The binder covers a mixed surface on its target, a group-specific protein from the Bacillus cereus group. Strands, short helices and loops meet there, placing aromatic side chains among charges of both signs. The binding effects described here come from structure-based prediction, and neither structures nor outcomes have been measured.

Target sequence: MSLQTTFKRVPIGELKVSSVRDAVIVTQHPWFMSLLKEHHLYFFNAELGAITPMQYLLFYETTKDENGVVNENPRHIAHWGKVKEIIYDVRPVDIIHIPELHSMTNELKYWNEIKTWKMNHIVLLEEIGEFKTPLPLEDSYQARYLVNKTTTFPKLRDANTIDKLYKEE

Starting binder: SRRGMSFVEIVIDLLQEFVARSGDASARADVQDLIDDLKELKGEGAFKPGGEPLSVMQYVHAFVDDVPDEENQDVILDLLREAMNQ

Here is the predicted structure of the unmutated complex.
Amino acid sequence: MSLQTTFKRVPIGELKVSSVRDAVIVTQHPWFMSLLKEHHLYFFNAELGAITPMQYLLFYETTKDENGVVNENPRHIAHWGKVKEIIYDVRPVDIIHIPELHSMTNELKYWNEIKTWKMNHIVLLEEIGEFKTPLPLEDSYQARYLVNKTTTFPKLRDANTIDKLYKEE
Amino acid sequence: SRRGMSFVEIVIDLLQEFVARSGDASARADVQDLIDDLKELKGEGAFKPGGEPLSVMQYVHAFVDDVPDEENQDVILDLLREAMNQ
């Protein structure tokens, strides 16, 4: 068995600010809400390739997931996560070498899901916060177009709706 | 028969099988709309290594929010679940 690790840890605080995106909108389905709140983790499928680092994730809540579970704030961004570190190219066999993941993988519901994955980028979150007023997606806009959109802190500060985060002015 | 297919290819294949066998015109139309979107995004490189991260699951979940008919939402989510089990 090879004991070599291929994963790479990248603390956001060690990067030049100009090389890090301000914030990225990602979808949040109900299964991940528990993972997010309990363990401060987010995952990107590594099959999509390397991801450009970001300082924040903004969690758009879809209505329901493939198991019929519904979100609390459908069609809103109600939560943000401050990124501490991204661990690239993590396979299930690598998890024993990443102590931050152990509390999650000790729970069978998460381990049973994660052990079937090929490779993910793991986002460690320093903090999860809530917007005092969740940002809505207005009915005239389609949710499919906001997925993985980058935004900036000036836009985030001024936005009262999700489309203001990613649409060009 | 799906050996060697990427996840997005598996999803498209299952969606196409549904369209081919379903007698429900409304469901076929909504599923075909998703097929067309996924093929366009795949052709633009959205799901290849080195491109902008765009999770197929993230896209499909957001797409379902745009589908008005709740039964058709469930059809798409069932097919996504099937793809995840391949």
């Amino acid at each position: 068995m090879s004991l070599q690790t291929t994963f790479k840890r990248v603390p956001i605080g060690e990067l030049k600010v100009s090389s890090v995106r301000d914030a990225v909108i990602v979808t949040q389905h109900p299964w991940f809400m528990s993972l997010l709140k309990e363990h401060h983790l987010y995952f990107f499928n590594a099959e999509l390739g390397a991801i450009t680092p970001m300082q924040y994730l903004l969690f758009y809540e879809t209505t329901k997931d493939e198991n019929g579970v519904v979100n609390e704030n459908p069609r809103h961004i109600a939560h943000w996560g401050k990124v501490k570190e991204i661990i690239y190219d993590v396979r299930p066999v690598d998890i024993i070498h990443i102590p931050e993941l152990h509390s999650m993988t000790n729970e069978l519901k998460y381990w049973n899901e994660i052990k079937t994955w090929k490779m993910n980028h793991i986002v460690l979150l320093e903090e999860i916060g809530e917007f005092k007023t969740p940002l809505p997606l207005e009915d005239s806009y389609q949710a499919r177009y906001l997925v993985n959109k980058t935004t900036t802190f000036p836009k985030l500060r001024d936005a009262n709706t999700i489309d203001k985060l990613y649409k060009e002015e | 028969s799906r050996r060697g297919m990427s996840f997005v290819e598996i999803v498209i294949d299952l969606l196409q099988e549904f369209v081919a066998r379903s007698g429900d015109a409304s469901a076929r139309a909504d599923v075909q709309d998703l097929i067309d979107d996924l093929k366009e995004l795949k052709g633009e490189g959205a799901f290849k290594p080195g491109g902008e991260p765009l999770s197929v699951m993230q896209y499909v979940h957001a797409f379902v929010d745009d589908v008005p008919d709740e039964e058709n939402q469930d059809v798409i989510l069932d097919l996504l679940r099937e793809a995840m089990n391949q």

The binder makes contact mainly through helices 3 and 4. Each step mutates the baseline, the best design so far, and is compared with it. Residues belong to the binder unless marked as the target's.

## Step 1: L54I and D66G

It is through L54I and D66G that the binder is modified, and its predicted affinity falls. In helix 3, Leu54 packs against target Val147, while Asp66 forms salt bridges with target Arg75 and Arg144 and hydrogen-bonds to the backbone of target Ala143 and Arg144. The mutant cannot be placed reliably, so its contacts are unknown. Glycine removes the charge and tends to loosen helices, making it a plausible culprit.

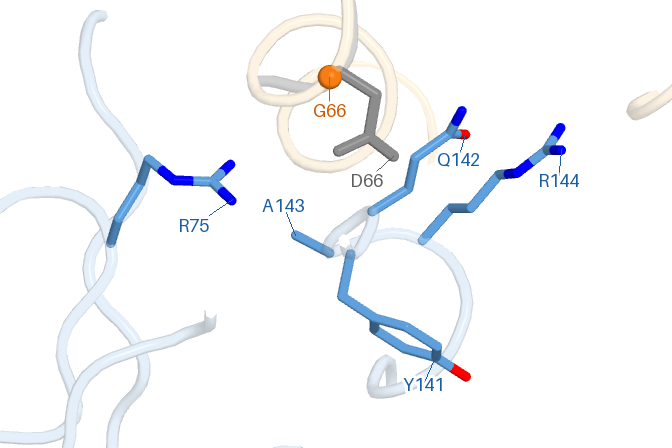
D66G beside target Arg75, Ala143 and Arg144, with the old side chain gray, the new one orange and target residues blue. Here and below, any dashes link polar atoms that lie close in one sampled model; the text goes by what most predictions agree on, which may be fewer bonds.

## Step 2: Y59M and M84D

If Y59M and M84D are introduced, the predicted verdict for binding is severe impairment. Tyr59 in helix 3 lies against target Arg144, and Met84 in helix 4 against target Glu66. Again the model finds no dependable arrangement. Aspartate could repel that glutamate, and losing the tyrosine ring may also cost packing.

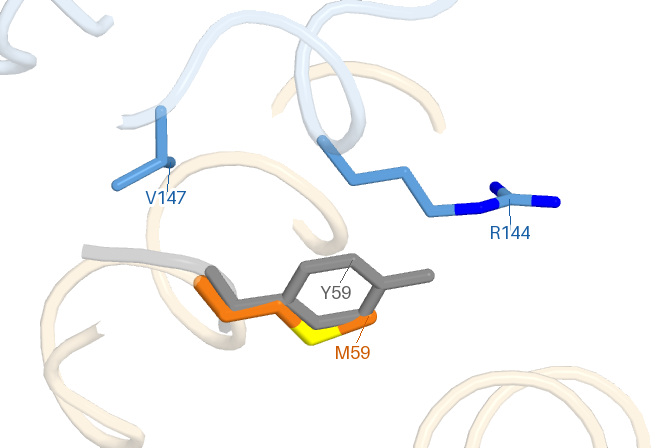
Y59M with target Arg144 and Val147.

## Step 3: P53R and M57R

What P53R and M57R do, basically, is boost predicted binding. Both sit in helix 3, where the original residues only graze the target. Arg53 finds no lasting partner, but Arg57 forms salt bridges with target Glu66 and Glu113. Matching this acidic patch probably outweighs the loss of Asp33's salt bridge to target Arg144. Both mutations enter the baseline.

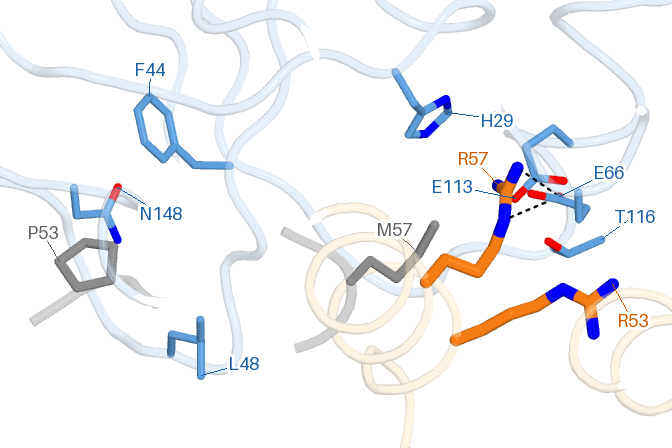
M57R and P53R with target His29, Glu66, Glu113 and Thr116.

## Step 4: R53K and D66T

With mutant R53K/D66T, modelled binding is greatly diminished. Lys53, like the arginine, has no stable contact. Thr66 packs against target Tyr141 and Arg144 and hydrogen-bonds to the latter, but the aspartate's salt bridges and its bonds to the target backbone disappear. A neutral hydroxyl seems a poor substitute between arginines.

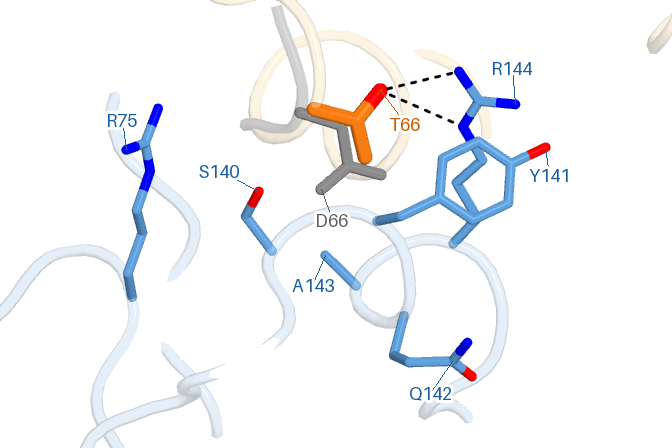
D66T with target Arg75, Tyr141 and Arg144.

## Step 5: A62G and D66S

A62G with D66S is likely a setback for binding. In helix 3, Ala62 rests on target Ala143 and Arg144, which glycine hardly reaches. Ser66 hydrogen-bonds to target Arg144 but, like threonine, cannot form salt bridges. Lost packing and lost charge may both contribute.

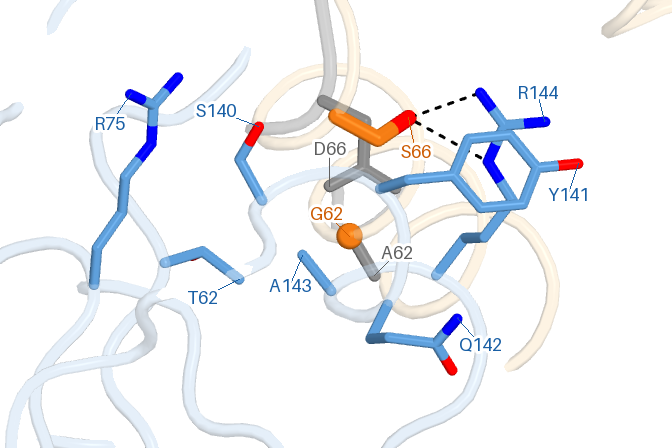
D66S and A62G with target Arg75, Ala143 and Arg144.

## Step 6: A62E and D66Y

Variant A62E/D66Y is annotated as affinity-lowering in the predictions. Glu62 reaches further than alanine, to target Thr27, Tyr145 and Leu146. Tyr66 packs against target Leu137, Ser140, Gln142 and Ala143 and hydrogen-bonds to target Glu138. These contacts apparently cannot replace the aspartate's charge pairing, so a broader footprint need not be a better one.

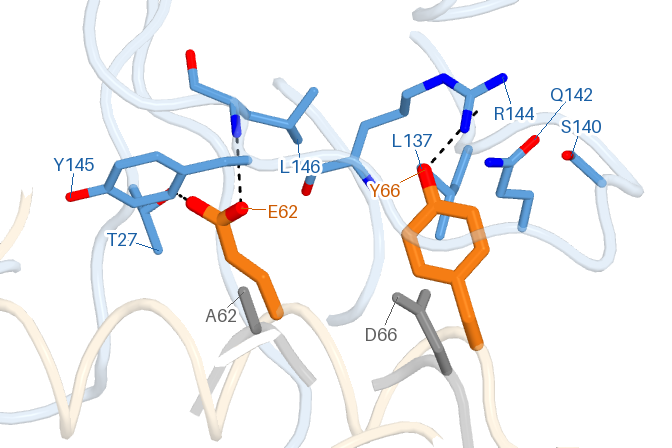
D66Y and A62E with target Thr27, Leu137, Gln142, Arg144 and Leu146.

## Step 7: F63S and L80M

The binder is modified through F63S and L80M, and its predicted affinity holds about steady. Ser63 in helix 3 still touches target Arg144, and Met80 in helix 4 takes over leucine's packing against target Glu66. The phenylalanine ring appears dispensable, at least in this pairing. The baseline is unchanged.

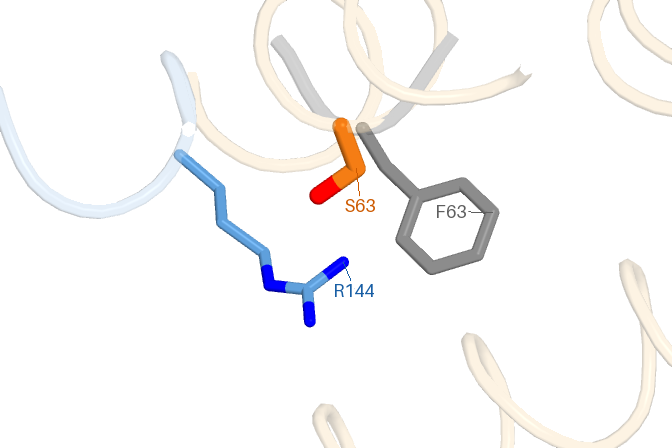
F63S with target Arg144.

## Step 8: G50E and Q58N

If G50E and Q58N are introduced, the computed verdict is improvement. Gly50, in the loop before helix 3, only brushes the target. Glu50 packs against target Met119, and its backbone hydrogen-bonds to that of target Lys118 and Met119. In helix 3, Asn58 trades glutamine's hydrogen bond to target Tyr42 for packing on target Phe32. Securing the loop may explain the gain, though either mutation could contribute. Both are carried forward.

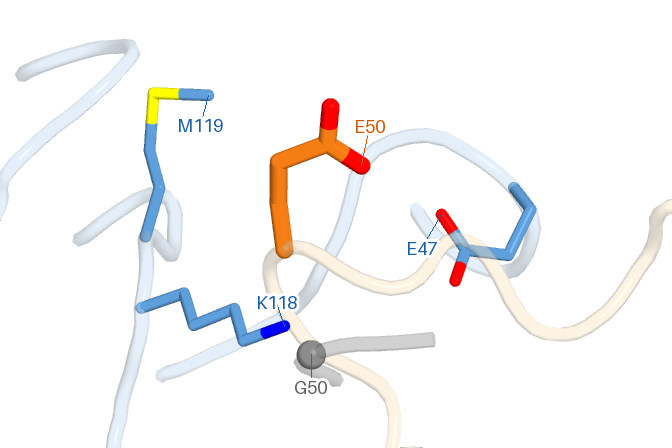
G50E with target Glu47, Lys118 and Met119.

## Step 9: G51W and D66S

What G51W and D66S do is reduce predicted binding. Loop residue Gly51 has little contact, whereas tryptophan spreads over target Asn45, Met119, Asn120 and His121. Meanwhile, Glu50 loses its backbone bond to target Lys118, and Ser66 again gives up the salt bridges. Any benefit from the large ring seems too small to cover these losses.

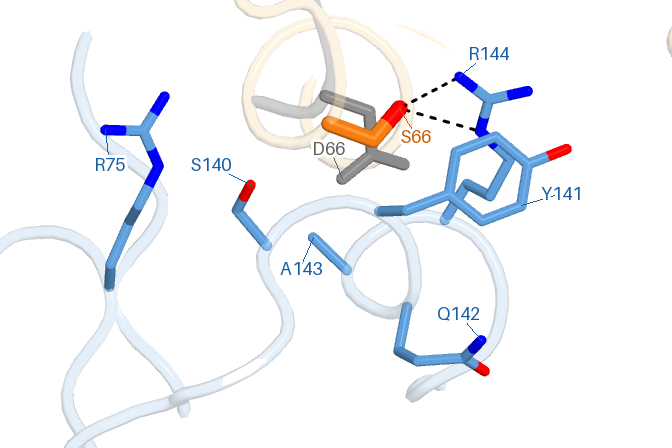
D66S with target Arg75, Tyr141 and Arg144.

## Step 10: R53K and Q73M

In mutant R53K/Q73M, predicted binding is diminished. Arg53 lightly touches target Glu113 and Thr116, and lysine keeps no regular contact. In helix 4, Met73 packs against target Lys64, which glutamine only skims here. Further along, Arg81 loses a hydrogen bond to target Glu66 and Met84 its packing there, but the contacts do not reveal which mutation is responsible.

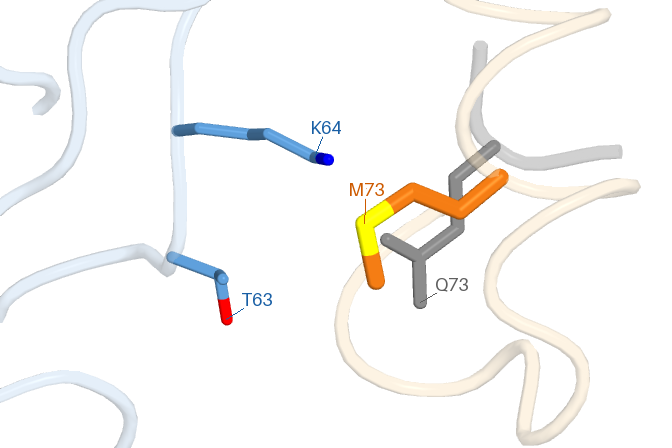
Q73M with target Thr63 and Lys64.

## Step 11: L77V and M84R

L77V with M84R is likely an improvement in binding. In helix 4, Val77 gives up most of leucine's packing on the target's Lys64–Glu66 loop. Arg84 keeps methionine's contact with target Glu66 and adds salt bridges to it and to target Glu113, plausibly the main benefit. Arg53 also settles against target Trp117, and Leu54 against target Asn120. Both mutations join the baseline.

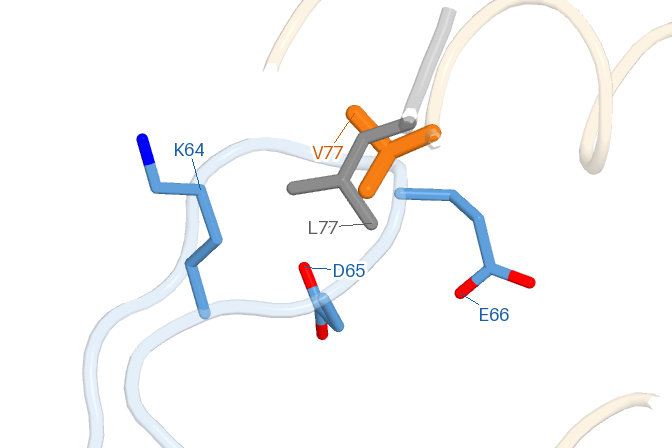
L77V with target Lys64, Asp65 and Glu66.

## Step 12: E50F and R57L

Variant E50F/R57L is predicted to be strongly affinity-lowering. Phe50 packs against target Glu47 and Lys118, abandoning glutamate's packing and backbone bond with target Met119. Leu57 cannot keep arginine's salt bridges to target Glu66 and Glu113. Hydrophobic side chains thus displace polar interactions at separate sites, and either loss could matter.

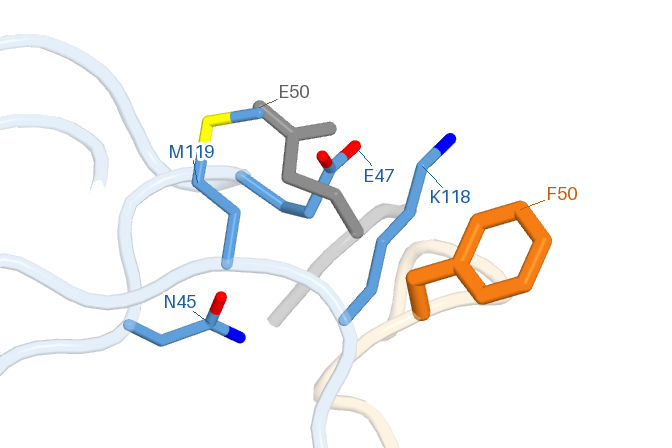
E50F with target Glu47, Lys118 and Met119.

## Step 13: E44S and A62V

It is through E44S and A62V that the binder changes, and its predicted affinity falls sharply. Position 44, in helix 2, has no persistent target contact either way. Val62 presses on target Thr27, Ala143, Arg144 and Val147, where alanine now sits lightly, and Asp66 and His61 lose some packing. Valine's branched side chain may crowd this spot, and it also suits a helix less well.

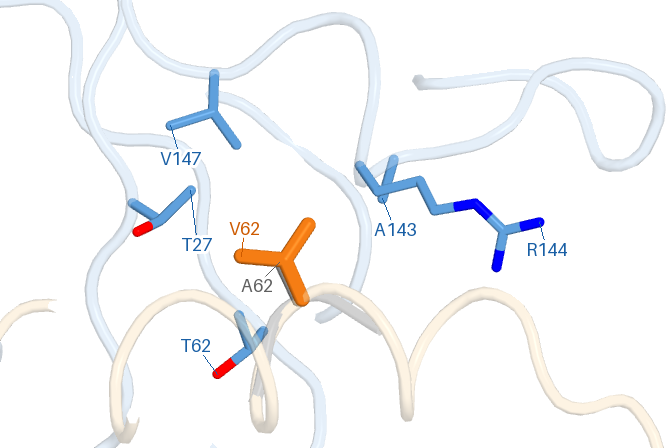
A62V with target Thr27, Ala143, Arg144 and Val147.

## Step 14: G45P and L54F

If G45P and L54F are introduced, binding is expected to be badly impaired. Leu54 by now nestles among target Phe32, Phe43, Phe44, Trp117 and Asn120. Phenylalanine keeps only part of that pocket and reaches toward target Asn45. Pro45 scarcely meets the target, while Glu50 loses its hold on target Met119. The ring may fit poorly, or proline may distort the loop that carries Glu50.

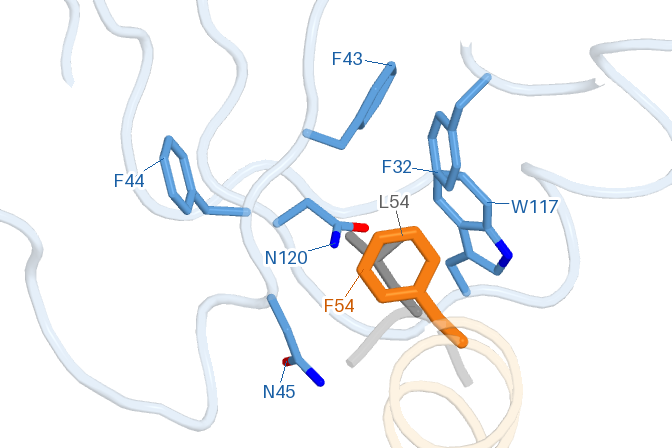
L54F with target Phe32, Phe43, Phe44, Asn45 and Trp117.

## Step 15: E50Y and L80K

What E50Y and L80K do is greatly reduce modelled binding. Tyr50 has no stable contact in place of glutamate's hold on target Met119, while Lys80 packs against target Glu66 as leucine does. The binder shifts on the target, and Arg53 leaves target Thr116 and Trp117. Releasing the loop may allow this movement.

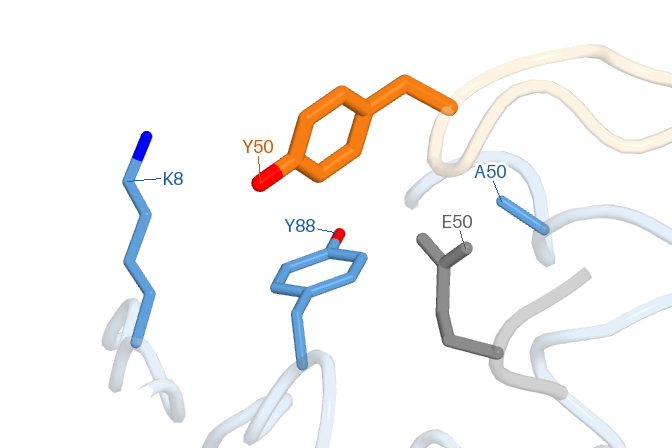
E50Y with target Lys8, Ala50 and Tyr88, the old binder overlaid on the new pose.

## Step 16: L54Y and Q73T

For mutant L54Y/Q73T, computed binding is much diminished. Tyr54 hydrogen-bonds to target Tyr42 and the backbone of target Phe43, but loses leucine's packing on target Phe44, Trp117 and Asn120. Thr73 lacks the hydrogen bond that Gln73 makes to target Lys64 in this baseline. Together with step 14, this suggests that the pocket accommodates leucine better than an aromatic ring.

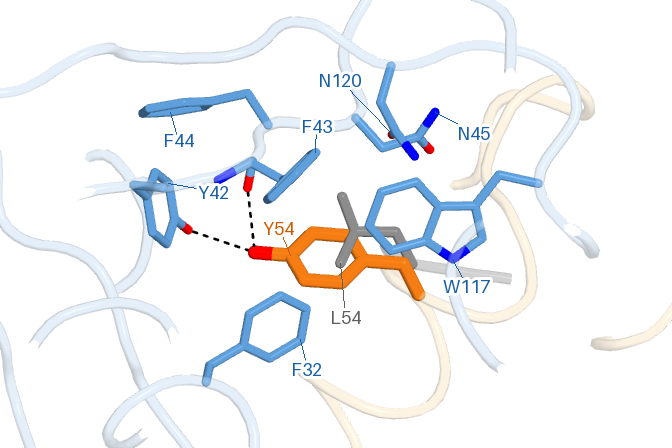
L54Y with target Phe32, Tyr42, Phe43, Phe44 and Trp117.

## Step 17: E50N and F63L

E50N with F63L is likely a major setback. In the baseline, Glu50 holds target Met119 and Phe63 lies against target Arg144, but the mutant yields no trustworthy complex to compare. Since position 63 tolerates serine in step 7, suspicion leans toward Asn50, although leucine is not cleared.

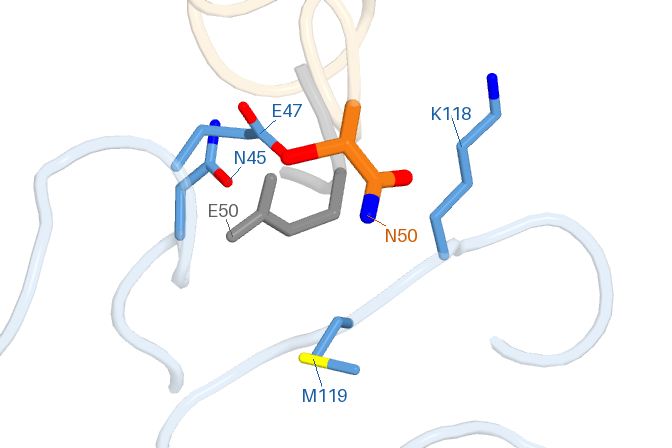
E50N with target Asn45, Glu47, Lys118 and Met119.

## Step 18: S55D and R84K

Variant S55D/R84K is annotated as lowering predicted affinity. In helix 3, Asp55 hydrogen-bonds to target Asn45, which serine only grazes. Lys84 preserves the salt bridges to target Glu66 and Glu113, so the direct contacts offer little explanation. Aspartate near target Glu47 may be unfavorable, and both Arg53 and Leu54 lose some packing.

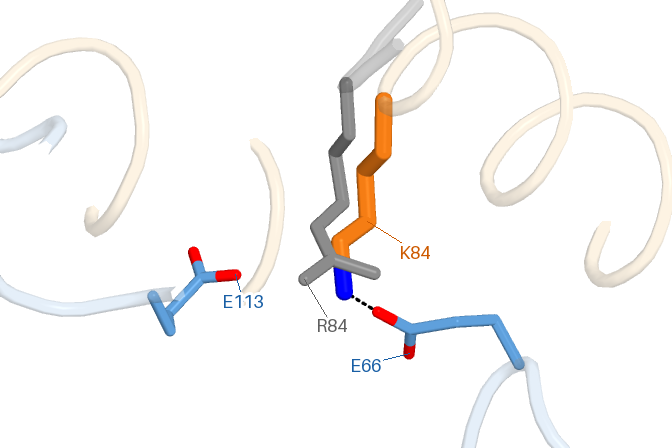
R84K with target Glu66 and Glu113.

## What the target asks of a binder

The best design is the baseline from step 11, carrying G50E, P53R, M57R, Q58N, L77V and M84R. It is predicted to bind far better than the starting binder, with a confidently modelled interface.

Final binder: SRRGMSFVEIVIDLLQEFVARSGDASARADVQDLIDDLKELKGEGAFKPEGERLSVRNYVHAFVDDVPDEENQDVIVDLLREARNQ

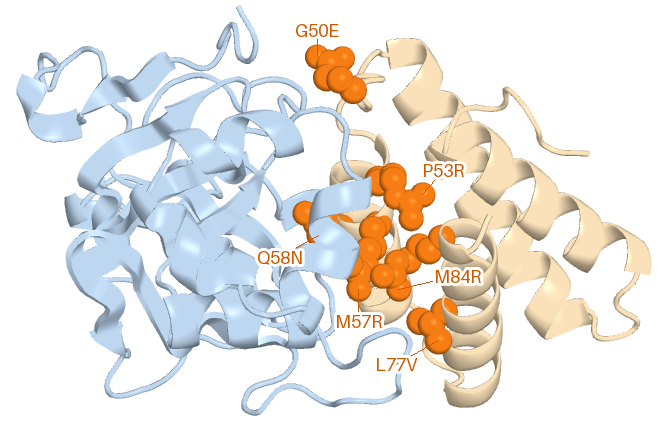
The final complex, with the target pale blue, the binder pale orange and side chains that differ from the start as orange spheres.

Because the mutations come in pairs, each position's preference is an inference. Above all, the predictions favor matching charges: aspartate at 66 against target Arg75 and Arg144, and arginines at 57 and 84 against target Glu66 and Glu113. They also favor leucine at 54 in the aromatic pocket, arginine at 53 against target Thr116 and Trp117, glutamate at 50 beside target Met119, and a small alanine at 62.

Several residues that are never mutated complete the modelled interface. Asp37 pairs with target Arg144 and Asp74 with target Lys64, while His61, Asp65 and Arg81 hydrogen-bond along the target's Tyr60–Glu66 stretch. Positions 63 and 80 appear to allow some variation.

The predictions argue against a neutral residue at 66, an acid at 84, aromatic rings at 50 or 54, and extra bulk at 62. Added packing or hydrogen bonds seem worthwhile only when the charge pairs, the leucine pocket and the loop contact stay intact.